The starting design is a minibinder of 82 residues, set against the exosome complex component Csl4 from a Nitrososphaeria archaeon.

Target sequence: MSSPEPRKKLVLPGDRLCIIEEFIPKKGARALPTGDVVSTTIGCPEYDHKKHEVTVMPIKEVEKLNVGDIVLCEVQDAQEKLAGCSIIARNGRRLKNVWSGVIIRAPSTLTVGDLVIAKIIDELAGIYTLTINERGLGIALAFCDKCGSQLIRGRTGLYCTRCRKIYRKKVVPYYGNINKIADIFGLQSMSRTGEK

Starting design: SKEKILEKLFEKILKFFNEELKEAKEVLDKLYEKKIKKNEKDEDDKEQVYKDFQLSKKLAYKQYVNIVNYHLNVLKDLLFDN

A model of the two together, with the target as the first chain:
Amino acid sequence: MSSPEPRKKLVLPGDRLCIIEEFIPKKGARALPTGDVVSTTIGCPEYDHKKHEVTVMPIKEVEKLNVGDIVLCEVQDAQEKLAGCSIIARNGRRLKNVWSGVIIRAPSTLTVGDLVIAKIIDELAGIYTLTINERGLGIALAFCDKCGSQLIRGRTGLYCTRCRKIYRKKVVPYYGNINKIADIFGLQSMSRTGEK
Amino acid sequence: SKEKILEKLFEKILKFFNEELKEAKEVLDKLYEKKIKKNEKDEDDKEQVYKDFQLSKKLAYKQYVNIVNYHLNVLKDLLFDN
Repeated sequence: MSSPEPRKKLVLPGDRLCIIEEFIPKKGARALPTGDVVSTTIGCPEYDHKKHEVTVMPIKEVEKLNVGDIVLCEVQDAQEKLAGCSIIARNGRRLKNVWSGVIIRAPSTLTVGDLVIAKIIDELAGIYTLTINERGLGIALAFCDKCGSQLIRGRTGLYCTRCRKIYRKKVVPYYGNINKIADIFGLQSMSRTGEK
Repeated sequence: SKEKILEKLFEKILKFFNEELKEAKEVLDKLYEKKIKKNEKDEDDKEQVYKDFQLSKKLAYKQYVNIVNYHLNVLKDLLFDN
């Protein structure tokens, strides 16, 4: 018979853990306006009676992105200075889940399909806010907005050989170097891990 | 059946994340209203602010879908994967 005192209790998002006066919510928990503290993930609650804190330890390791992370993004929706993107890799590792981000205050218009190296600077309304306005950040691979051809790096900017158009975009030093991009983000060659 | 249990647990989780999405939309609406007031007299800025917040709402929904899918997969692992 399992002892009632040292038992693992699985909680779901929305399950009540305590009231705010009993424990302060930390990772995996959140206070509601009612004063109830609820779980925000599937996991096991841990109550720290010394600090008066409650944490929900997720039962499956969560791919959590943090402020300061350097990420690889694909532009999905482009505006003049803002672009919606899919975050597909973090420095050193491919992500198992696709997450949504928005690049703000872009120095030039991004094009759908562009691969961008960005930094997470905030999370707002559940969306990761990204910047490319720091050294080492920018476009890693870009495409012509008229014909879709991959842009090549020239002396004065990016160049579309088909349309003979020059683009002035903030790029990373290794622009167009697929192997370098893959190395940075742990995207191994398909010869070894052709699935995920 | 495990499939019926999955549906029940998923519906409970979905209810929670629907409320989270509603809160996210409310935050975006308030930011939109504040930004429009700040740019009240510039029609080009108003159009761009509108476009930016329509994109942000789309991204909030996409992120909600991502979060829900993650939790559905966790539930499947718990029920069908020993």

Two binder helices lie across the target. Helix 1 rests L9, I13, F16 and F17 on the target loop around L12 and P13, pairs E20 and E23 with target R30, and continues past target A125 and L124. Helix 2 runs from target L82, across V102 and W99, to I42 and K60. All structures and binding effects here come from computation, and none has been tested at the bench.

Each candidate applies swaps to the template, the best design so far.

## Candidate 1: position 37

With K to R at position 37, predicted binding is essentially unchanged. Neither side chain keeps hold of the target, and the charge stays the same. The starting design remains the template.

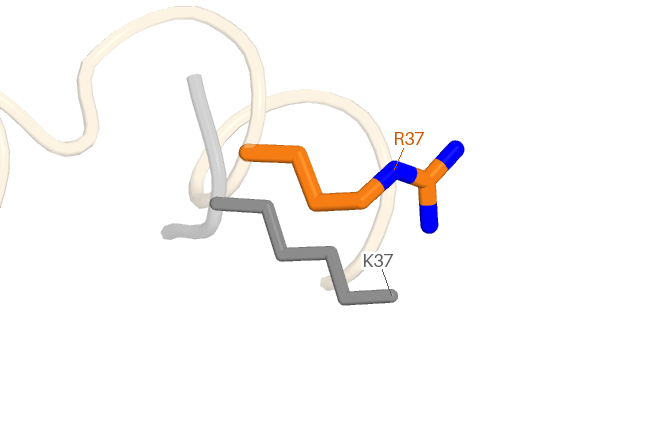
K to R at position 37, with no target residue near enough to draw; in the close-ups, old side chains are gray, new ones orange and target residues blue. Dashes in these pictures mark polar contacts in a single prediction; a bond that most other predictions lack is treated as absent in the text.

## Candidate 2: position 24

A to N at position 24 is expected to make a much stronger binder. Alanine simply sits against target A125, whereas asparagine keeps that contact and hydrogen-bonds to the A125 backbone. Loops often leave backbone groups available, and satisfying one probably explains the gain. This becomes the template.

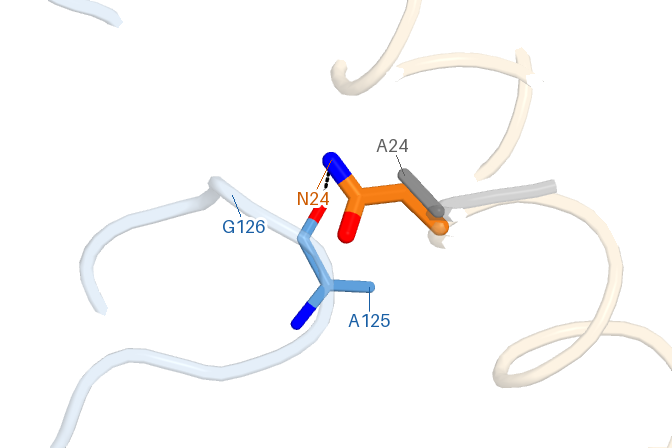
A to N at position 24, beside target A125 and G126.

## Candidate 3: positions 20 and 66

Combining E to R at position 20 with N to R at position 66 gives what is expected to be a much weaker binder. The candidate cannot be placed reliably on the target, so its contacts are unknown. In the template, binder E20 forms a salt bridge with target R30, and binder N66 hydrogen-bonds to target S100 and the V98 backbone. Putting arginine opposite R30 plausibly turns attraction into repulsion, though either swap could contribute. Both are dropped.

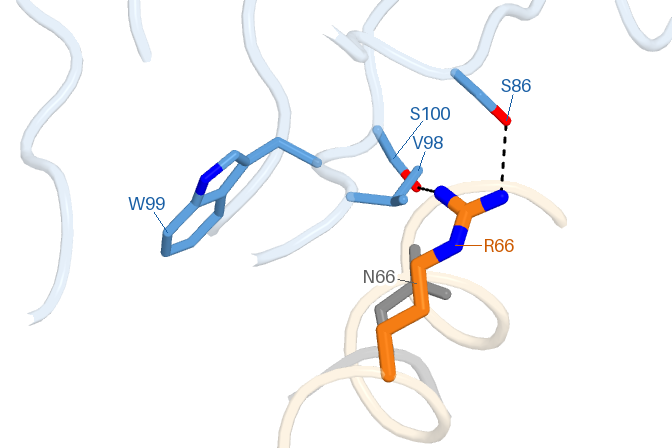
N to R at position 66, near target V98, W99 and S100.

## Candidate 4: position 67

I to H at position 67 leaves the expected strength about where it was. Both residues lean on target W99, whose broad ring apparently accepts either an aliphatic or an aromatic neighbour. The template keeps isoleucine.

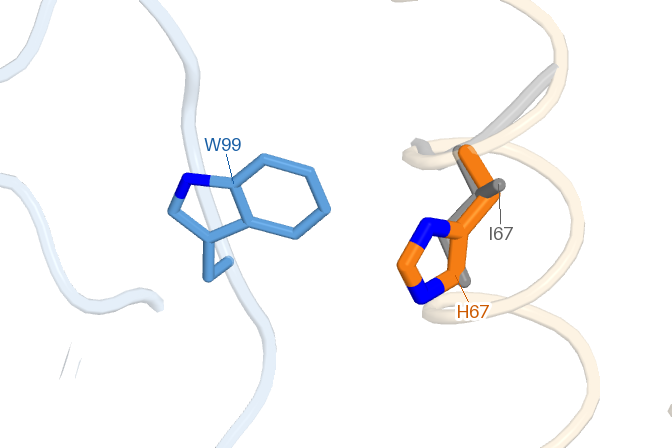
I to H at position 67, against target W99.

## Candidate 5: positions 52, 55 and 74

This candidate carries D to F at position 52, L to I at position 55 and V to F at position 74, and is expected to be a weaker binder. Binder F52 leaves target L82 for V102, I104 and L124. Binder I55 meets only V102, giving up leucine's spread over target D77, Q79, L82 and G84, while F74 keeps valine's partners. Binder L59 also loses target G84 and V102, suggesting that the new shapes disturb how helix 2 sits. None is kept.

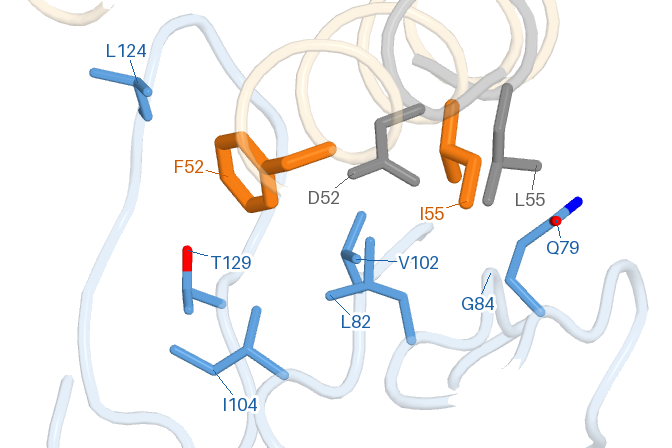
L to I at position 55 and D to F at position 52, among target Q79, L82, V102 and I104.

## Candidate 6: positions 31, 48 and 75

A weaker binder is expected from L to W at position 31, Q to L at position 48 and L to Y at position 75. Locally, things look good: binder W31 retains target L124, L48 reaches target L82 and R105, and Y75 adds target L12 to I42. However, binder N24 loses its hydrogen bond and I13 loses target I42. Added bulk may displace helix 1. The template stands.

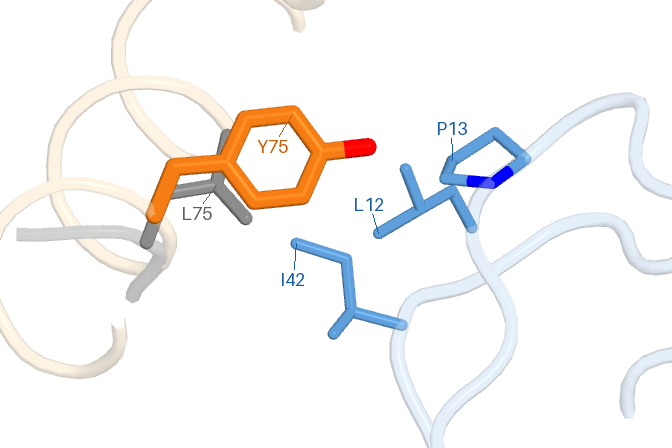
L to Y at position 75, near target L12, P13 and I42.

## Candidate 7: positions 24, 31 and 59

Swapping N to L at position 24, L to Y at position 31 and L to F at position 59 is expected to weaken binding. Leucine's side chain cannot hydrogen-bond to target A125, and binder Y31 lets go of target L124. Binder F59 gains target Q76, D77 and C85 but leaves I127. Loosening helix 1 from the target's A125 loop is a likely cost, and the swaps are discarded.

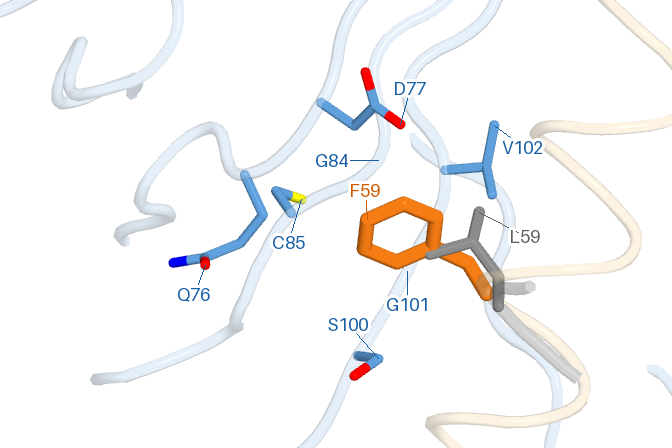
L to F at position 59, facing target Q76, D77, G84, C85 and V102.

## Candidate 8: positions 56 and 74

S to L at position 56, together with V to I at position 74, is expected to produce a stronger binder. Serine only grazes target I127, while leucine covers the hydrophobic L82, V102 and I127. Binder I74 keeps target I42 but loses I59 and K60. The backbone of binder L59 also gains a hydrogen bond to target S100. Better burial may help, but the credit cannot be divided. Both swaps enter the template.

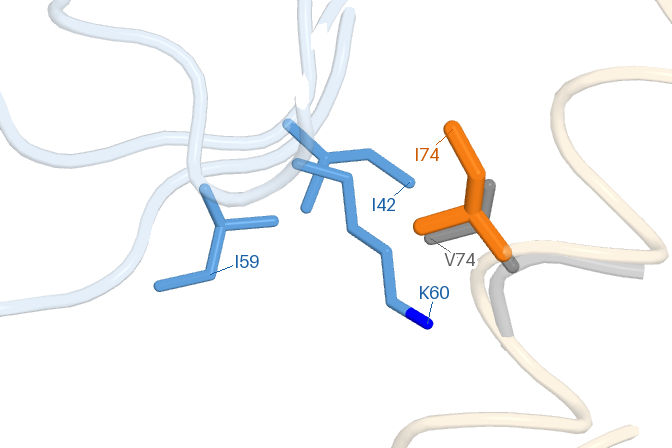
V to I at position 74, near target I42, I59 and K60.

## Candidate 9: positions 24 and 63

With N to L at position 24 and Q to Y at position 63, the design is expected to be a much weaker binder. Binder L24 touches target L124 and A125 without asparagine's hydrogen bond. Binder Y63 lies against target W99, A125 and G126, but forfeits glutamine's bonds to the S100 and G126 backbones. Nonpolar contact seems a poor replacement for these polar links. Neither swap is retained.

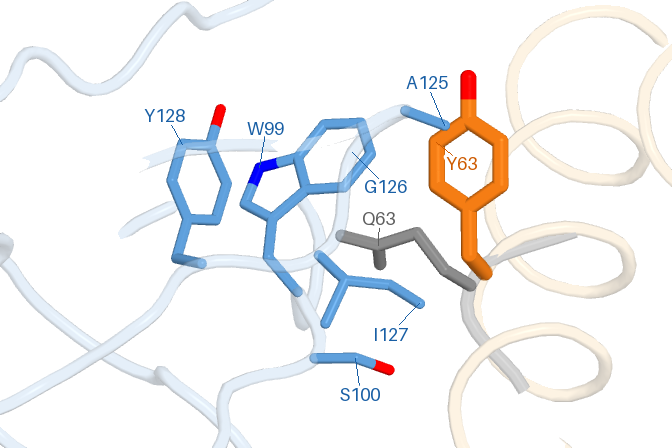
Q to Y at position 63, among target W99, S100, A125 and G126.

## Candidate 10: positions 56, 77 and 78

Little change in affinity is predicted for L to N at position 56, D to E at position 77 and L to F at position 78. Binder N56 largely withdraws from leucine's hydrophobic patch, E77 preserves the salt bridge to target K60, and F78 adds target L10 to I59. Gains may offset losses, or L56 may matter less than its contacts suggest. The template is unchanged.

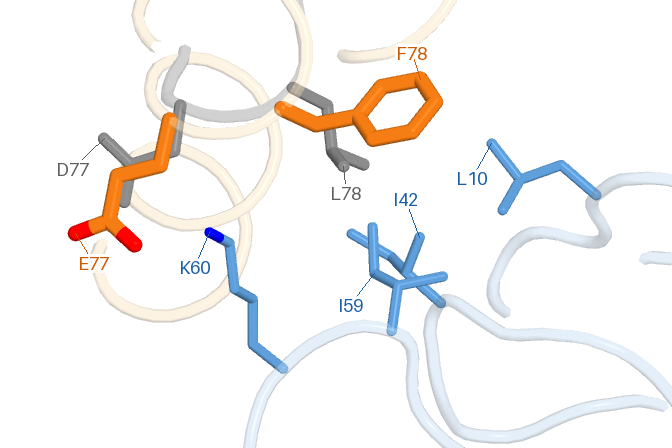
L to F at position 78 and D to E at position 77, beside target L10, I59 and K60.

## Candidate 11: positions 16, 52 and 71

F to S at position 16, D to S at position 52 and H to V at position 71 are together expected to yield a far weaker binder. No dependable bound arrangement emerges. In the template, binder F16 covers target P13, G14 and T40, D52 meets target L82, and H71 meets target I42. Shrinking them all probably strips away too much contact surface, though no single culprit can be named. All are set aside.

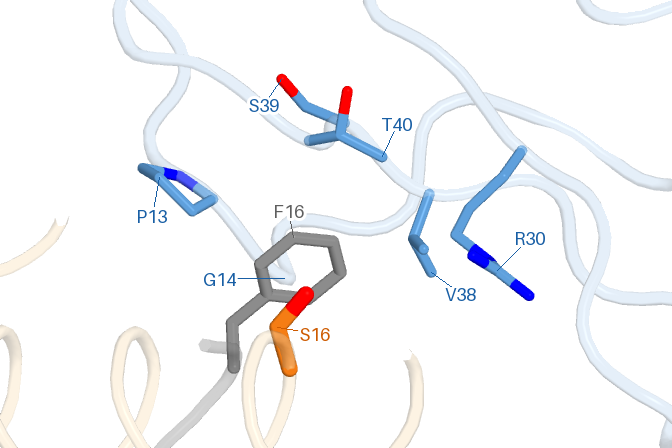
F to S at position 16, over target P13, G14 and T40.

## Candidate 12: positions 9, 24 and 59

The swaps are L to W at position 9, N to T at position 24 and L to D at position 59, and the candidate is expected to be a weaker binder. Binder W9 adds target L10 to L12, and T24 preserves the bond to target A125. Binder D59 gains hydrogen bonds to target S100 and G101 but loses G84 and I127. These bonds may not repay the cost of putting a charge beside hydrophobic V102. The template holds.

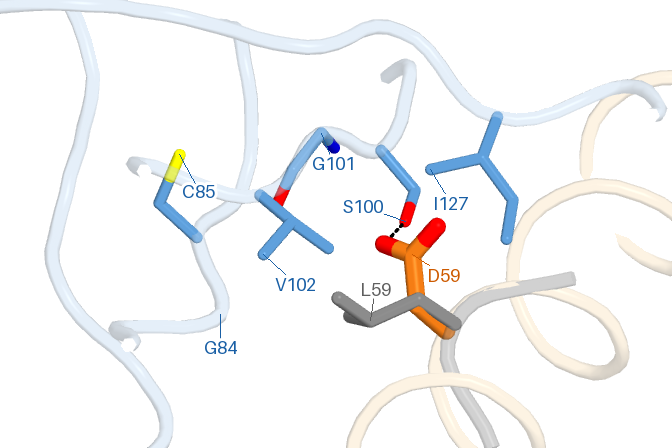
L to D at position 59, near target S100, G101, V102 and I127.

## Candidate 13: positions 44, 51 and 70

D to K at position 44, K to L at position 51 and Y to I at position 70 make what is expected to be a stronger binder. Position 44 has no lasting target contact either way. Binder K51 only brushes target Q79, whereas L51 hydrogen-bonds to it through its own backbone. Binder I70 keeps target N97 and W99 and adds V62, while I74 regains target I59. Helix 2 may be settling more closely, though no swap is isolated. This is the new template.

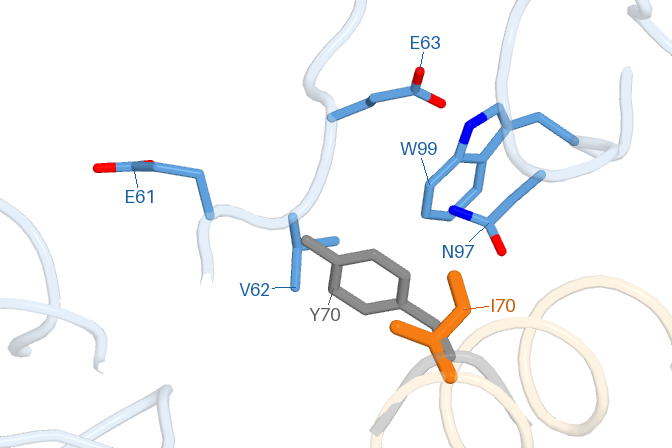
Y to I at position 70, among target V62, N97 and W99.

## Candidate 14: positions 27, 38 and 66

Expected strength hardly moves with V to I at position 27, K to E at position 38 and N to K at position 66. Position 27 still only skims target L124, and position 38 stays uninvolved. Binder K66 trades the bond to target V98 for contact with W99. A positive charge is thus tolerated here, hinting that position 20 mattered more in candidate 3. The swaps are not adopted.

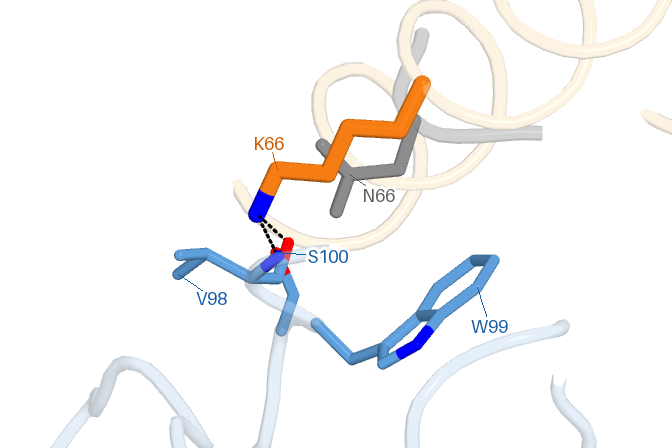
N to K at position 66, near target V98, W99 and S100.

## Candidate 15: positions 62 and 79

After K to Q at position 62 and L to I at position 79, binding is predicted to be about as strong as before. Binder Q62 gives up lysine's salt bridge to target D77, and position 79 stays off the interface. That bridge looks dispensable, perhaps because binder K58 also pairs with target D77. The template stays.

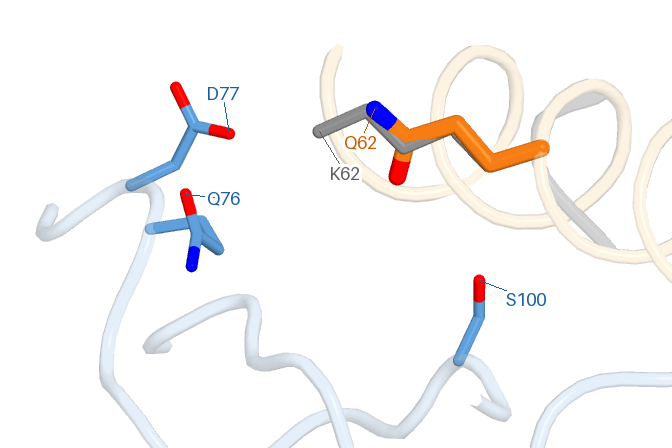
K to Q at position 62, near target Q76, D77 and S100.

## What the target asks of a binder

The best design is candidate 13, which carries N24, K44, L51, L56, I70 and I74 and is expected to be a much stronger binder than the start.

Final design: SKEKILEKLFEKILKFFNEELKENKEVLDKLYEKKIKKNEKDEKDKEQVYLDFQLLKKLAYKQYVNIVNIHLNILKDLLFDN

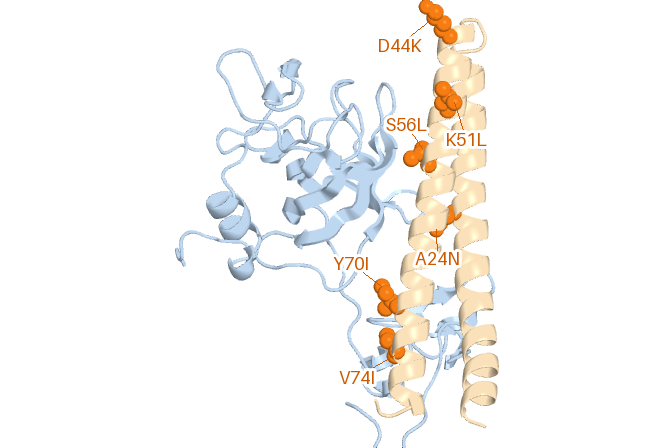
The whole final complex, with the target pale blue, the binder pale orange and side chains that differ from the start as orange spheres.

The predictions favor polar side chains that reach the target's backbone. Binder N24, bonded to target A125, is the clearest case, and binder Q63 appears to serve similarly at target S100 and G126.

Evidence elsewhere comes mostly from grouped swaps. It favors an aromatic residue at binder position 16 over target P13, and an acid at 20 facing target R30. Along helix 2, it favors leucines at 55, 59 and less certainly 56, around target Q79, V102 and I127, with isoleucines at 70 and 74 near target W99 and I42. Binder positions 37, 62, 66 and 67 tolerate the alternatives tried.

The predictions argue against removing the hydrogen bonds at binder positions 24 and 63, reversing the charge at 20, shrinking 16 or placing a charge at 59. Extra aromatic bulk also deserves caution, since its new contacts often come with losses elsewhere.